# A minibinder against an MPN domain from Pucciniales

A histidine, able both to hydrogen bond and to offer a flat ring, sits among the hydrophobic and acidic side chains of this mostly helical site. The target is an MPN domain-containing protein from Pucciniales, and the binder is a 66-residue helical miniprotein. Every structure here, and every gain, loss or lack of change, is a computational estimate rather than a measurement.

Target sequence: MFAYSLLPKSAIKAILHASKYPHSTVIGLLLGSIENESVSISDAIPLVHHWSDLSPMLEAGLAIADGHARSSNLMIVGTYVARARLDDRALDWVSQQLNSLLEFKHPIALVIDNTKLRKAENPFIPFLMTDSQGSWSNATPNQFNYTPSKTLTSCQPTDLADFDDHLEDIGLDWLVNPSVTVVSS

Starting binder sequence: HRRRTPRERLRSLLRSVLSVLRPRGDEEGVEEVLRMYREVESASPDEFARVMARTIRSVRRILRRQ

Here is the predicted structure of the unmutated complex.
């Protein structure tokens, strides 16, 4: 049985992405490494902030991100989503379809609870695929670990770029986001 | 600030793909992308959806090639 640990950089990027576009659905990719059924989620790549069905352009973004992850000795291990509607905590169809395209066959999908972004709480709601394939259920408490961290004043939501931003301004480094740094308290 | 059209965004994608392929030394991939760039430039409105779908499929294949 796989267990997943969400590390600070990946969490911070996902939270900043949701915060940058609080009135839009945002989707991004989770990058990590796997050792003995233990998945360490160490980075994230923001994809889109426009609501859409799975599109050819989003699939191209996935392919570019996959190449970047491999060059860094990481895999895409799942997705995150923050829904535009604040009380909508369900896993969306696009996230399910993106995860079905991954080479890694035990992906995690994180739904971000936007109401917890400004609290010292865990905003991530983890979902895992069931053995029946194509179905998703909430992860059990033993399968997902996350400890909130602080990225105080050095990182603003506007410092982060996603793939949509990059298509409007090619100079934006959406794959690395070097302005987003983790600060240990 | 005007949002780019689908054609403009597809051109941006292809330039981004070149920036991935050139450091890898993938000269064959670069030539394929440049050919696709010309096809995207010349596609009529009637052809564009088909050209876009084919272009993205090729990009996915090229990027996954090891």
């Amino acid at each position: 049985m796989f267990a997943y640990s969400l590390l600070p950089k990946s969490a911070i990027k996902a939270i900043l992405h949701a915060s940058k576009y609080p009135h839009s659905t945002v989707i991004g990719l989770l990058l990590g490494s796997i050792e003995n059924e233990s998945v360490s989620i160490s980075d994230a790549i923001p994809l889109v902030h426009h609501w859409s069905d799975l599109s050819p352009m989003l699939e191209a973004g996935l392919a570019i991100a996959d190449g970047h992850a491999r060059s860094s000795n990481l895999m895409i291990v799942g997705t995150y989503v923050a829904r535009a509607r604040l009380d909508d905590r369900a896993l969306d169809w696009v996230s399910q379809q993106l995860n079905s395209l991954l080479e890694f066959k035990h992906p995690i999908a994180l739904v971000i609870d936007n109401t917890k972004l400004r609290k010292a709480e865990n905003p991530f709601i983890p979902f895992l695929m069931t053995d029946s394939q194509g179905s998703w259920s909430n992860a059990t408490p033993n399968q997902f670990n996350y400890t909130p961290s602080k990225t105080l004043t050095s990182c603003q939501p506007t410092d982060l770029a996603d793939f949509d931003d990059h298509l409007e301004d090619i100079g934006l480094d959406w794959l690395v986001n070097p302005s987003v740094t983790v600060v240990s308290s | 600030h005007r949002r780019r059209t689908p054609r403009e965004r597809l051109r941006s994608l292809l330039r981004s793909v070149l920036s991935v392929l050139r450091p890898r030394g993938d000269e064959e991939g670069v030539e394929e992308v440049l050919r696709m760039y010309r096809e995207v430039e010349s596609a009529s409105p009637d052809e564009f959806a088909r050209v876009m779908a084919r272009t993205i499929r090729s990009v996915r294949r090229i990027l996954r090639r090891q």

The binder's N-terminal loop and helix 1 run along the target's His166, Leu167 and Glu168, while helix 3 lies against the target's Pro56 to Ile64 stretch. Each candidate makes one substitution in the running best and is compared with it.

## Along helix 1

The first candidate is L10V in helix 1, where the binder's Leu10 only grazes the target's Met57. Predicted affinity is essentially unchanged, and leucine stays. Valine grazes Met57 too, while the binder's Val17 loses its packing against the target's Ile64. Such marginal contact probably leaves little for a shorter side chain to lose.

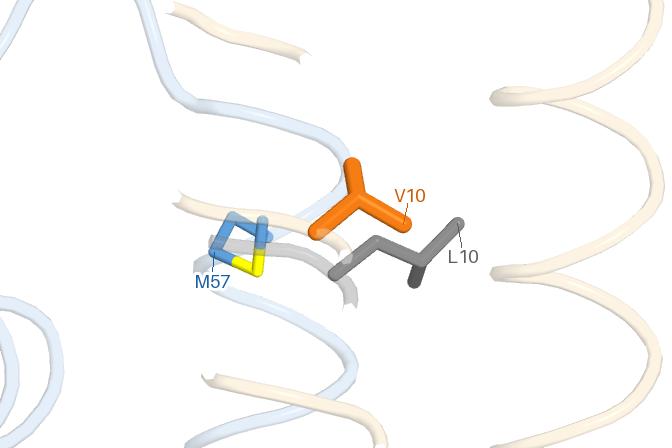
L10V beside the target's Met57, with the old side chain in gray, the new one in orange and target residues in blue. Here and below, any dashes link polar atoms that lie close in one sampled model; the discussion ignores those that don't recur across predictions.

S12Q replaces the binder's Ser12, which hydrogen bonds to the backbone of the target's Leu167 and rests against Leu167 and Ile170. The substitution is predicted to be tolerated, without displacing the running best. Glutamine keeps the packing but drops the hydrogen bond, suggesting that this bond contributes little.

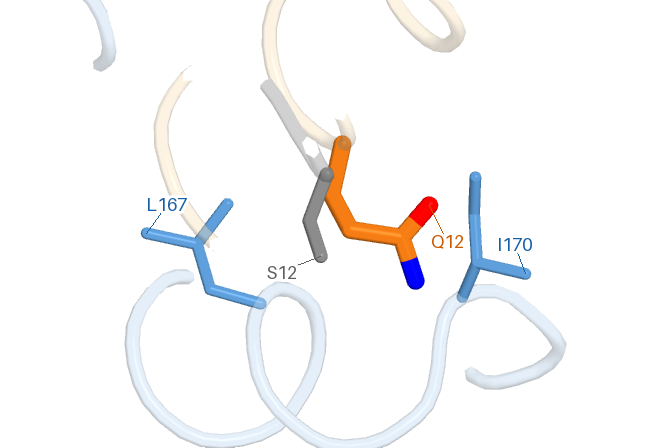
S12Q with the target's Leu167 and Ile170.

Farther along helix 1, R24K changes an arginine that just brushes the target's Gly67. The predicted effect is positive, and this candidate becomes the running best. Lys24 has no consistent contact with the target, and the binder's Val17 slips from its packing against the target's Ile64. The contacts do not explain the gain.

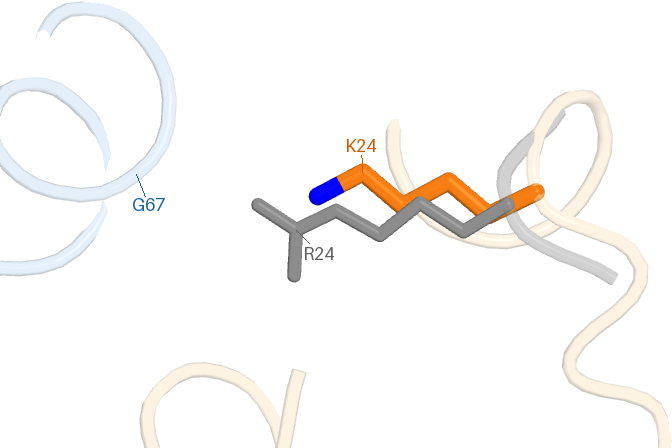
R24K near the target's Gly67.

S16I puts isoleucine in place of the binder's Ser16, which lies against the target's His166 and hydrogen bonds to it. Predicted binding is much weaker, so serine stays. No reliable bound arrangement emerges, leaving no new contacts to read. Isoleucine has no hydroxyl to pair with the histidine, and its bulk may also crowd the site.

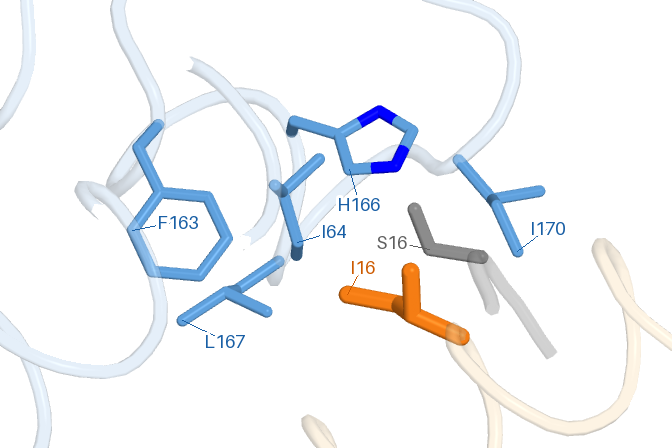
S16I among the target's Ile64, Phe163, His166, Leu167 and Ile170.

## The acidic patch and Met57

In the binder's N-terminal loop, R3K alters Arg3, which in the running best makes only glancing contact with the target's His50 and Glu168. The predicted effect is neutral, and arginine is retained. Lysine skims Glu168 alone. With the charge preserved and so little contact at stake, the two residues appear interchangeable.

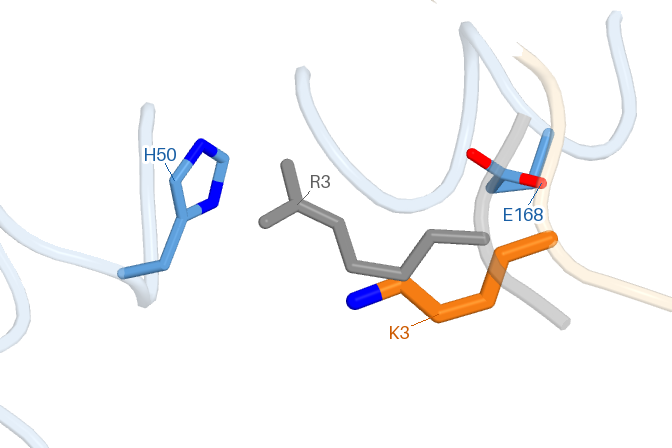
R3K with the target's His50 and Glu168.

R9K makes the same exchange in helix 1, where the binder's Arg9 forms salt bridges with the target's Asp164 and Glu168 and leans on Leu167. This is predicted to diminish binding and is set aside. Lysine still meets Leu167 and Glu168 but loses the bridge to Asp164. Arginine's broad guanidinium group can probably span these carboxylates in a way that lysine's compact amino group cannot.

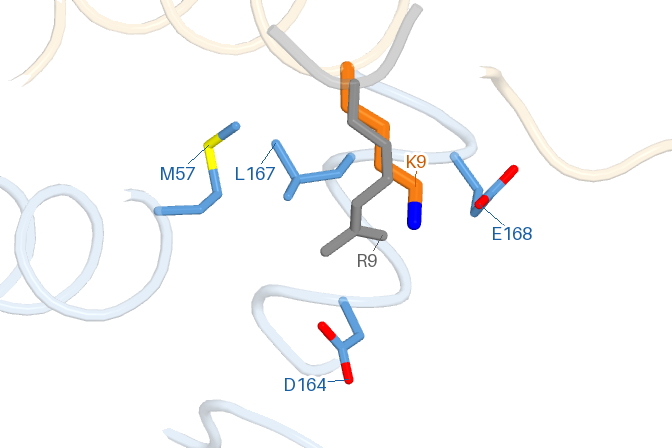
R9K with the target's Met57, Asp164, Leu167 and Glu168.

L10F returns to the binder's Leu10, which now sits against the target's Met57. Predicted affinity hardly moves, and the running best stands. Phenylalanine touches Met57 only lightly, while the binder's Arg60 picks up contact with the target's Ala63. With both a smaller and a larger hydrophobic residue tolerated, position 10 seems to need no exact fit.

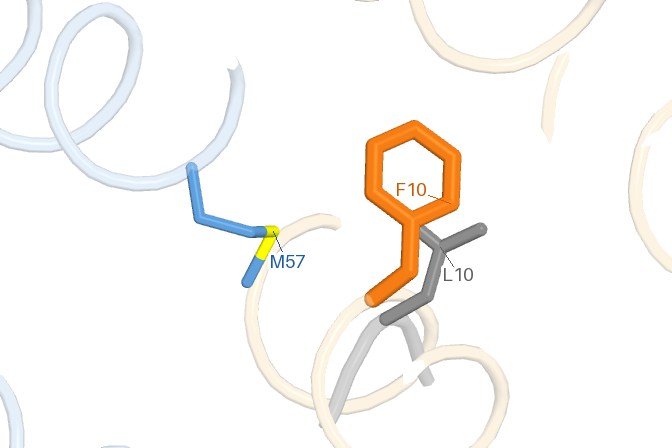
L10F beside the target's Met57.

R9A trims the binder's Arg9, the partner of the target's Asp164, Glu168 and Leu167, to a methyl group. The substitution is predicted to be severely damaging and is dropped. The complex cannot be modelled with confidence. Alanine has neither the charge nor the reach for the acidic patch, which would explain a larger penalty than lysine's.

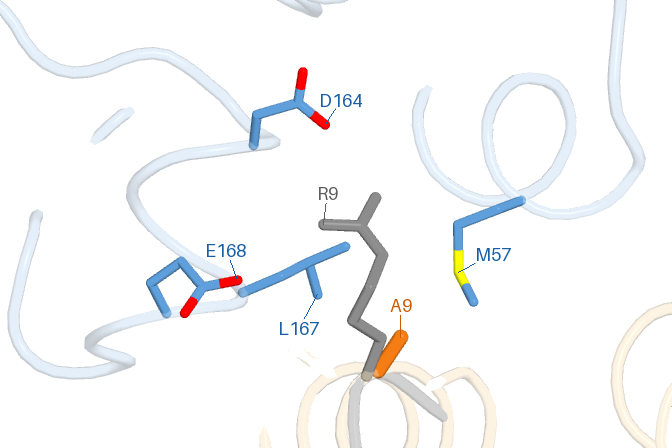
R9A laid onto the earlier design's pose, with the target's Met57, Asp164, Leu167 and Glu168.

From helix 3, the binder's Met52 also rests on the target's Met57, and the next candidate is M52L. Predicted binding is about as strong as before, so methionine remains. Leucine makes only faint contact with Met57, which suggests that close packing from this position adds little.

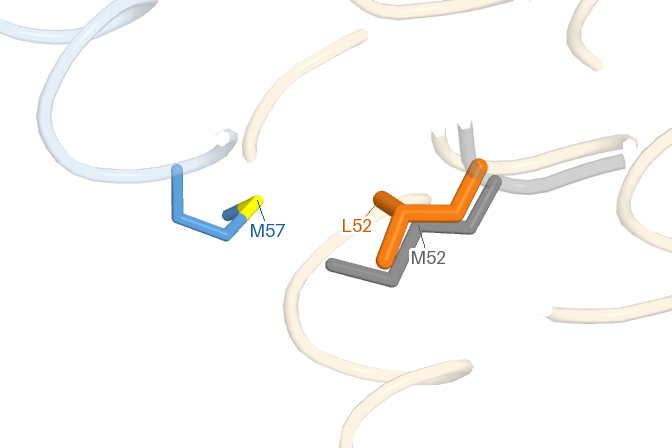
M52L beside the target's Met57.

## His166 and the surrounding surface

S16T adds a methyl group to the binder's Ser16, which touches and hydrogen bonds to the target's His166. Predicted affinity is much higher, and the candidate takes over as the running best, carrying Lys24 with it. Threonine keeps both interactions with His166, although the binder's Arg4 loses a hydrogen bond to the backbone of the target's Glu168.

No new contact accounts for the gain. Plausibly, the methyl fills a little space or steadies the hydroxyl against the histidine. Isoleucine is similarly branched but lacks that hydroxyl, so branching alone appears insufficient.

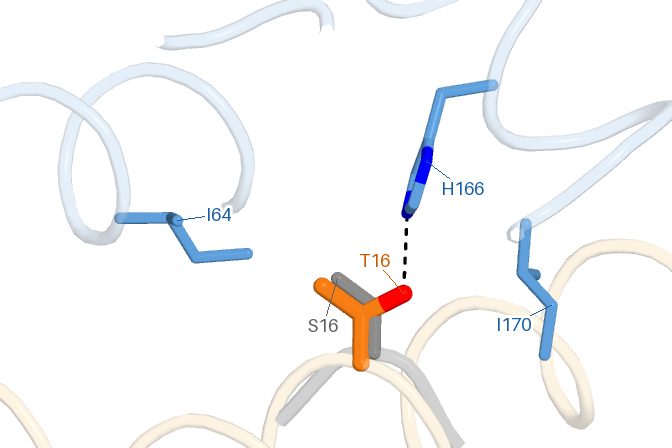
S16T with the target's Ile64, His166 and Ile170.

I56M changes the binder's Ile56 in helix 3, currently in contact with the target's Pro56. The predicted effect is negligible, and isoleucine is kept. Methionine reaches Met57 as well as Pro56, and the binder's Arg4 regains its hydrogen bond to the target's Glu168 backbone. Either hydrophobic side chain seems to cover this spot adequately.

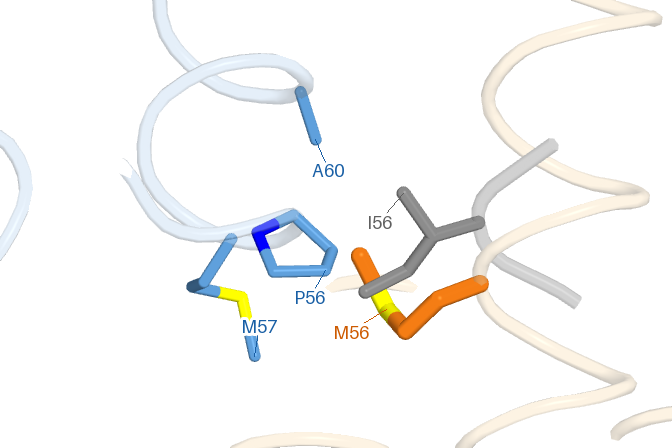
I56M with the target's Pro56, Met57 and Ala60.

With R9M, a long, uncharged side chain replaces the binder's Arg9, which bridges the target's Asp164 and Glu168 beside Leu167. The predicted effect is strongly negative, and arginine stays. The modelling yields no trustworthy placement of the binder. Since methionine offers length and hydrophobic surface, the results for lysine, alanine and methionine together point to positive charge as the main need, best supplied by arginine.

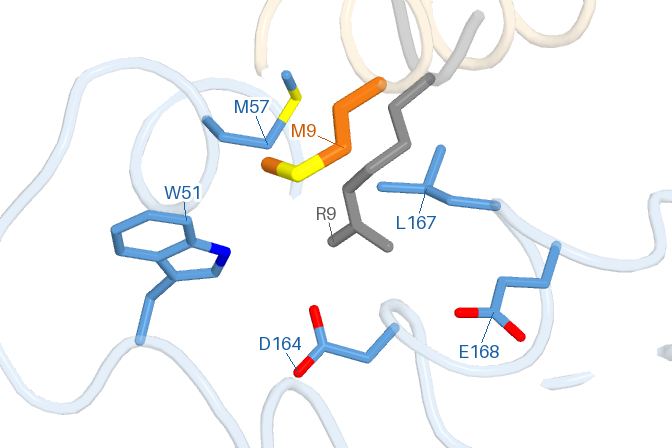
R9M with the target's Trp51, Met57, Asp164, Leu167 and Glu168.

L13F enlarges the binder's Leu13, which nestles among the target's Met57, Ala60 and Phe163. Binding is predicted to be far weaker, so the substitution is not carried forward. How this variant would sit on the target is uncertain. A rigid aromatic ring may be too large for the hollow that leucine occupies, in contrast to the looser setting of position 10.

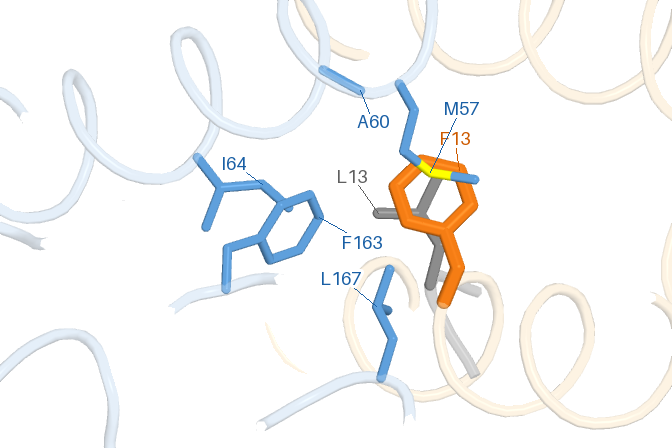
L13F among the target's Met57, Ala60, Ile64, Phe163 and Leu167.

In helix 3, R60I replaces the binder's Arg60, which lies along the target's Glu59 and forms a salt bridge with it. This is predicted to boost binding greatly, and Ile60 joins Lys24 and Thr16 in the running best. Isoleucine gives up the salt bridge but fits against the target's Glu59 and Ala60, and the binder's Ile56 now also contacts the target's Met57. A salt bridge exposed to water often yields little net energy, so compact hydrophobic packing may be worth more here.

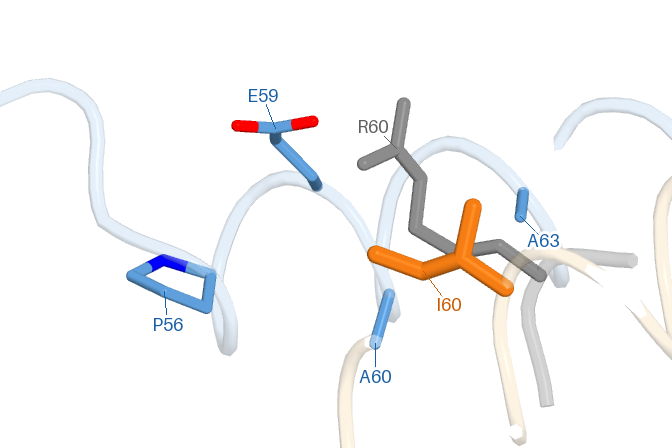
R60I with the target's Pro56, Glu59, Ala60 and Ala63.

## Around Leu167 and Ile64

S12A removes the hydroxyl from the binder's Ser12, which touches the target's Leu167 and hydrogen bonds to its backbone. Predicted affinity stays level, and serine is retained. Alanine keeps the contact with Leu167 without the bond. As with glutamine, the implication is that this hydrogen bond is dispensable.

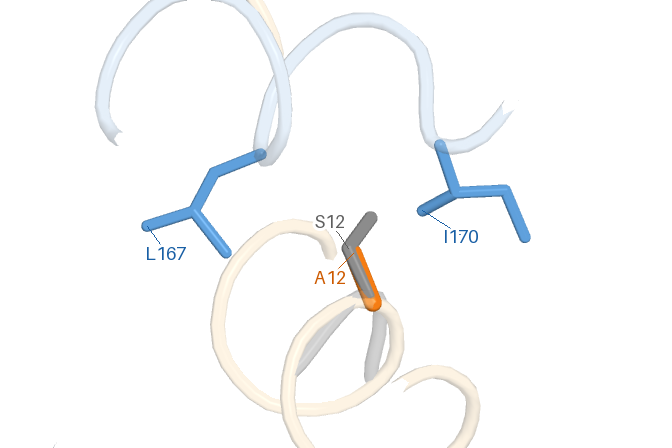
S12A with the target's Leu167 and Ile170.

R4G strips the side chain from the binder's Arg4. That side chain rests on the target's Glu168 and hydrogen bonds to the backbone of Leu167 and Glu168, while Arg4's own backbone also bonds to Glu168. The substitution is predicted to be tolerated, and the running best is unchanged. Glycine keeps only the bond from its backbone. In a probably flexible loop, the cost of holding a long side chain still may offset what its contacts provide.

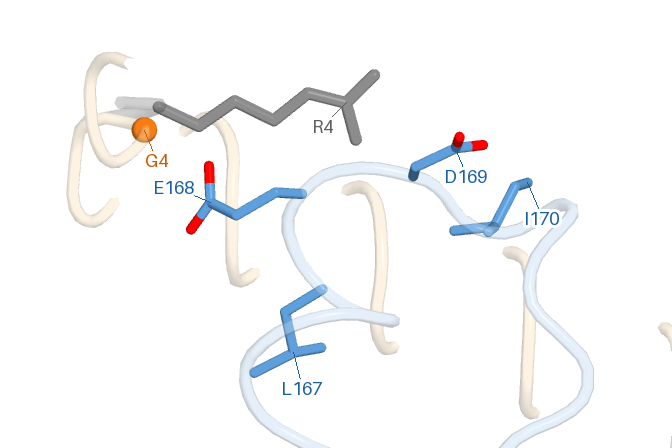
R4G with the target's Leu167, Glu168, Asp169 and Ile170.

T16A shortens the binder's Thr16, which sits against the target's His166 and shares a hydrogen bond with it. Predicted affinity is far lower, so threonine stays. No dependable model of the complex results. Both small alanine and bulky isoleucine fare badly here, which suggests that the hydroxyl common to serine and threonine matters more than size alone.

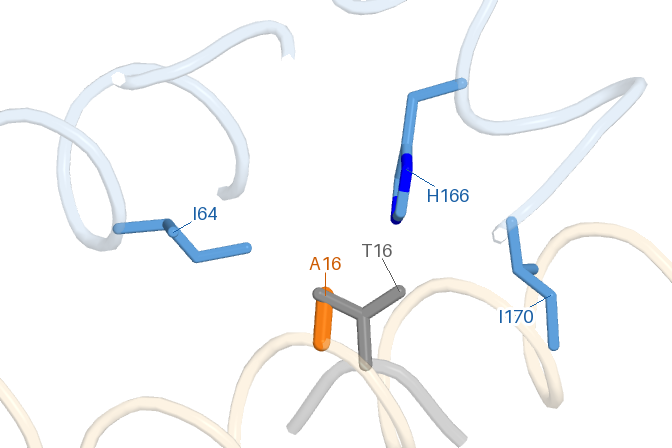
T16A with the target's Ile64, His166 and Ile170.

V17A shrinks the binder's neighboring Val17, which is only in slight contact with the target's Ile64. The predicted effect is negative, and valine is kept. Alanine makes no lasting contact with the target, while the binder's Arg64 gains packing against the target's Ala63 and a salt bridge with its Asp66. Valine may shield the hydrophobic surface or support the binder's own fold, but its faint contact does not settle the cause.

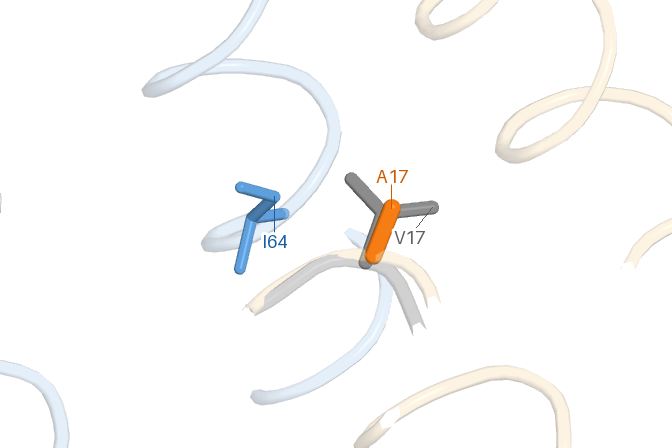
V17A beside the target's Ile64.

## The interface as a whole

The overall best design combines R24K, S16T and R60I. Its predicted binding is much stronger than that of the starting design, and its interface is modelled with confidence.

Final binder sequence: HRRRTPRERLRSLLRTVLSVLRPKGDEEGVEEVLRMYREVESASPDEFARVMARTIRSVIRILRRQ

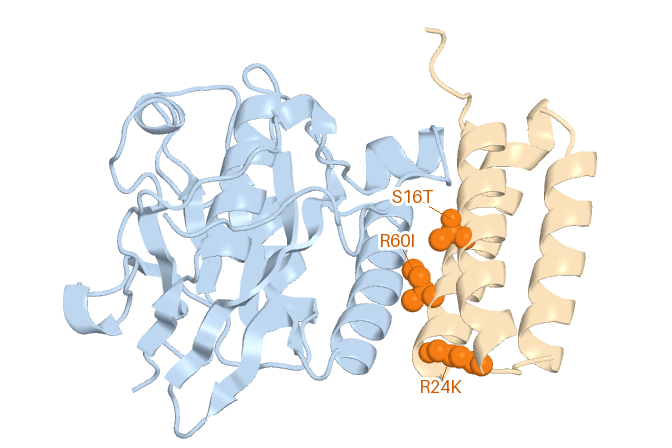
The final complex, with the target in pale blue, the binder in pale orange and the side chains that differ from the start as orange spheres.

The predictions favor an interface carried by binder positions 9, 13, 16 and 60. Position 9 calls for arginine, spanning the target's Asp164 and Glu168. Position 13 suits leucine, fitted among the target's Met57, Ala60 and Phe163. Position 16 needs a small hydroxyl-bearing side chain for the target's His166, preferably threonine. At position 60, hydrophobic isoleucine against the target's Glu59 and Ala60 is favored over a salt-bridging arginine.

Elsewhere in the binder, the predictions prefer valine to alanine at 17 and lysine to arginine at 24, for less clear reasons. Positions 3, 4, 10, 12, 52 and 56 tolerate the substitutions tried, even some that remove hydrogen bonds. The changes they most disfavor are removing the charge at 9, placing a phenylalanine ring at 13 and losing the hydroxyl at 16.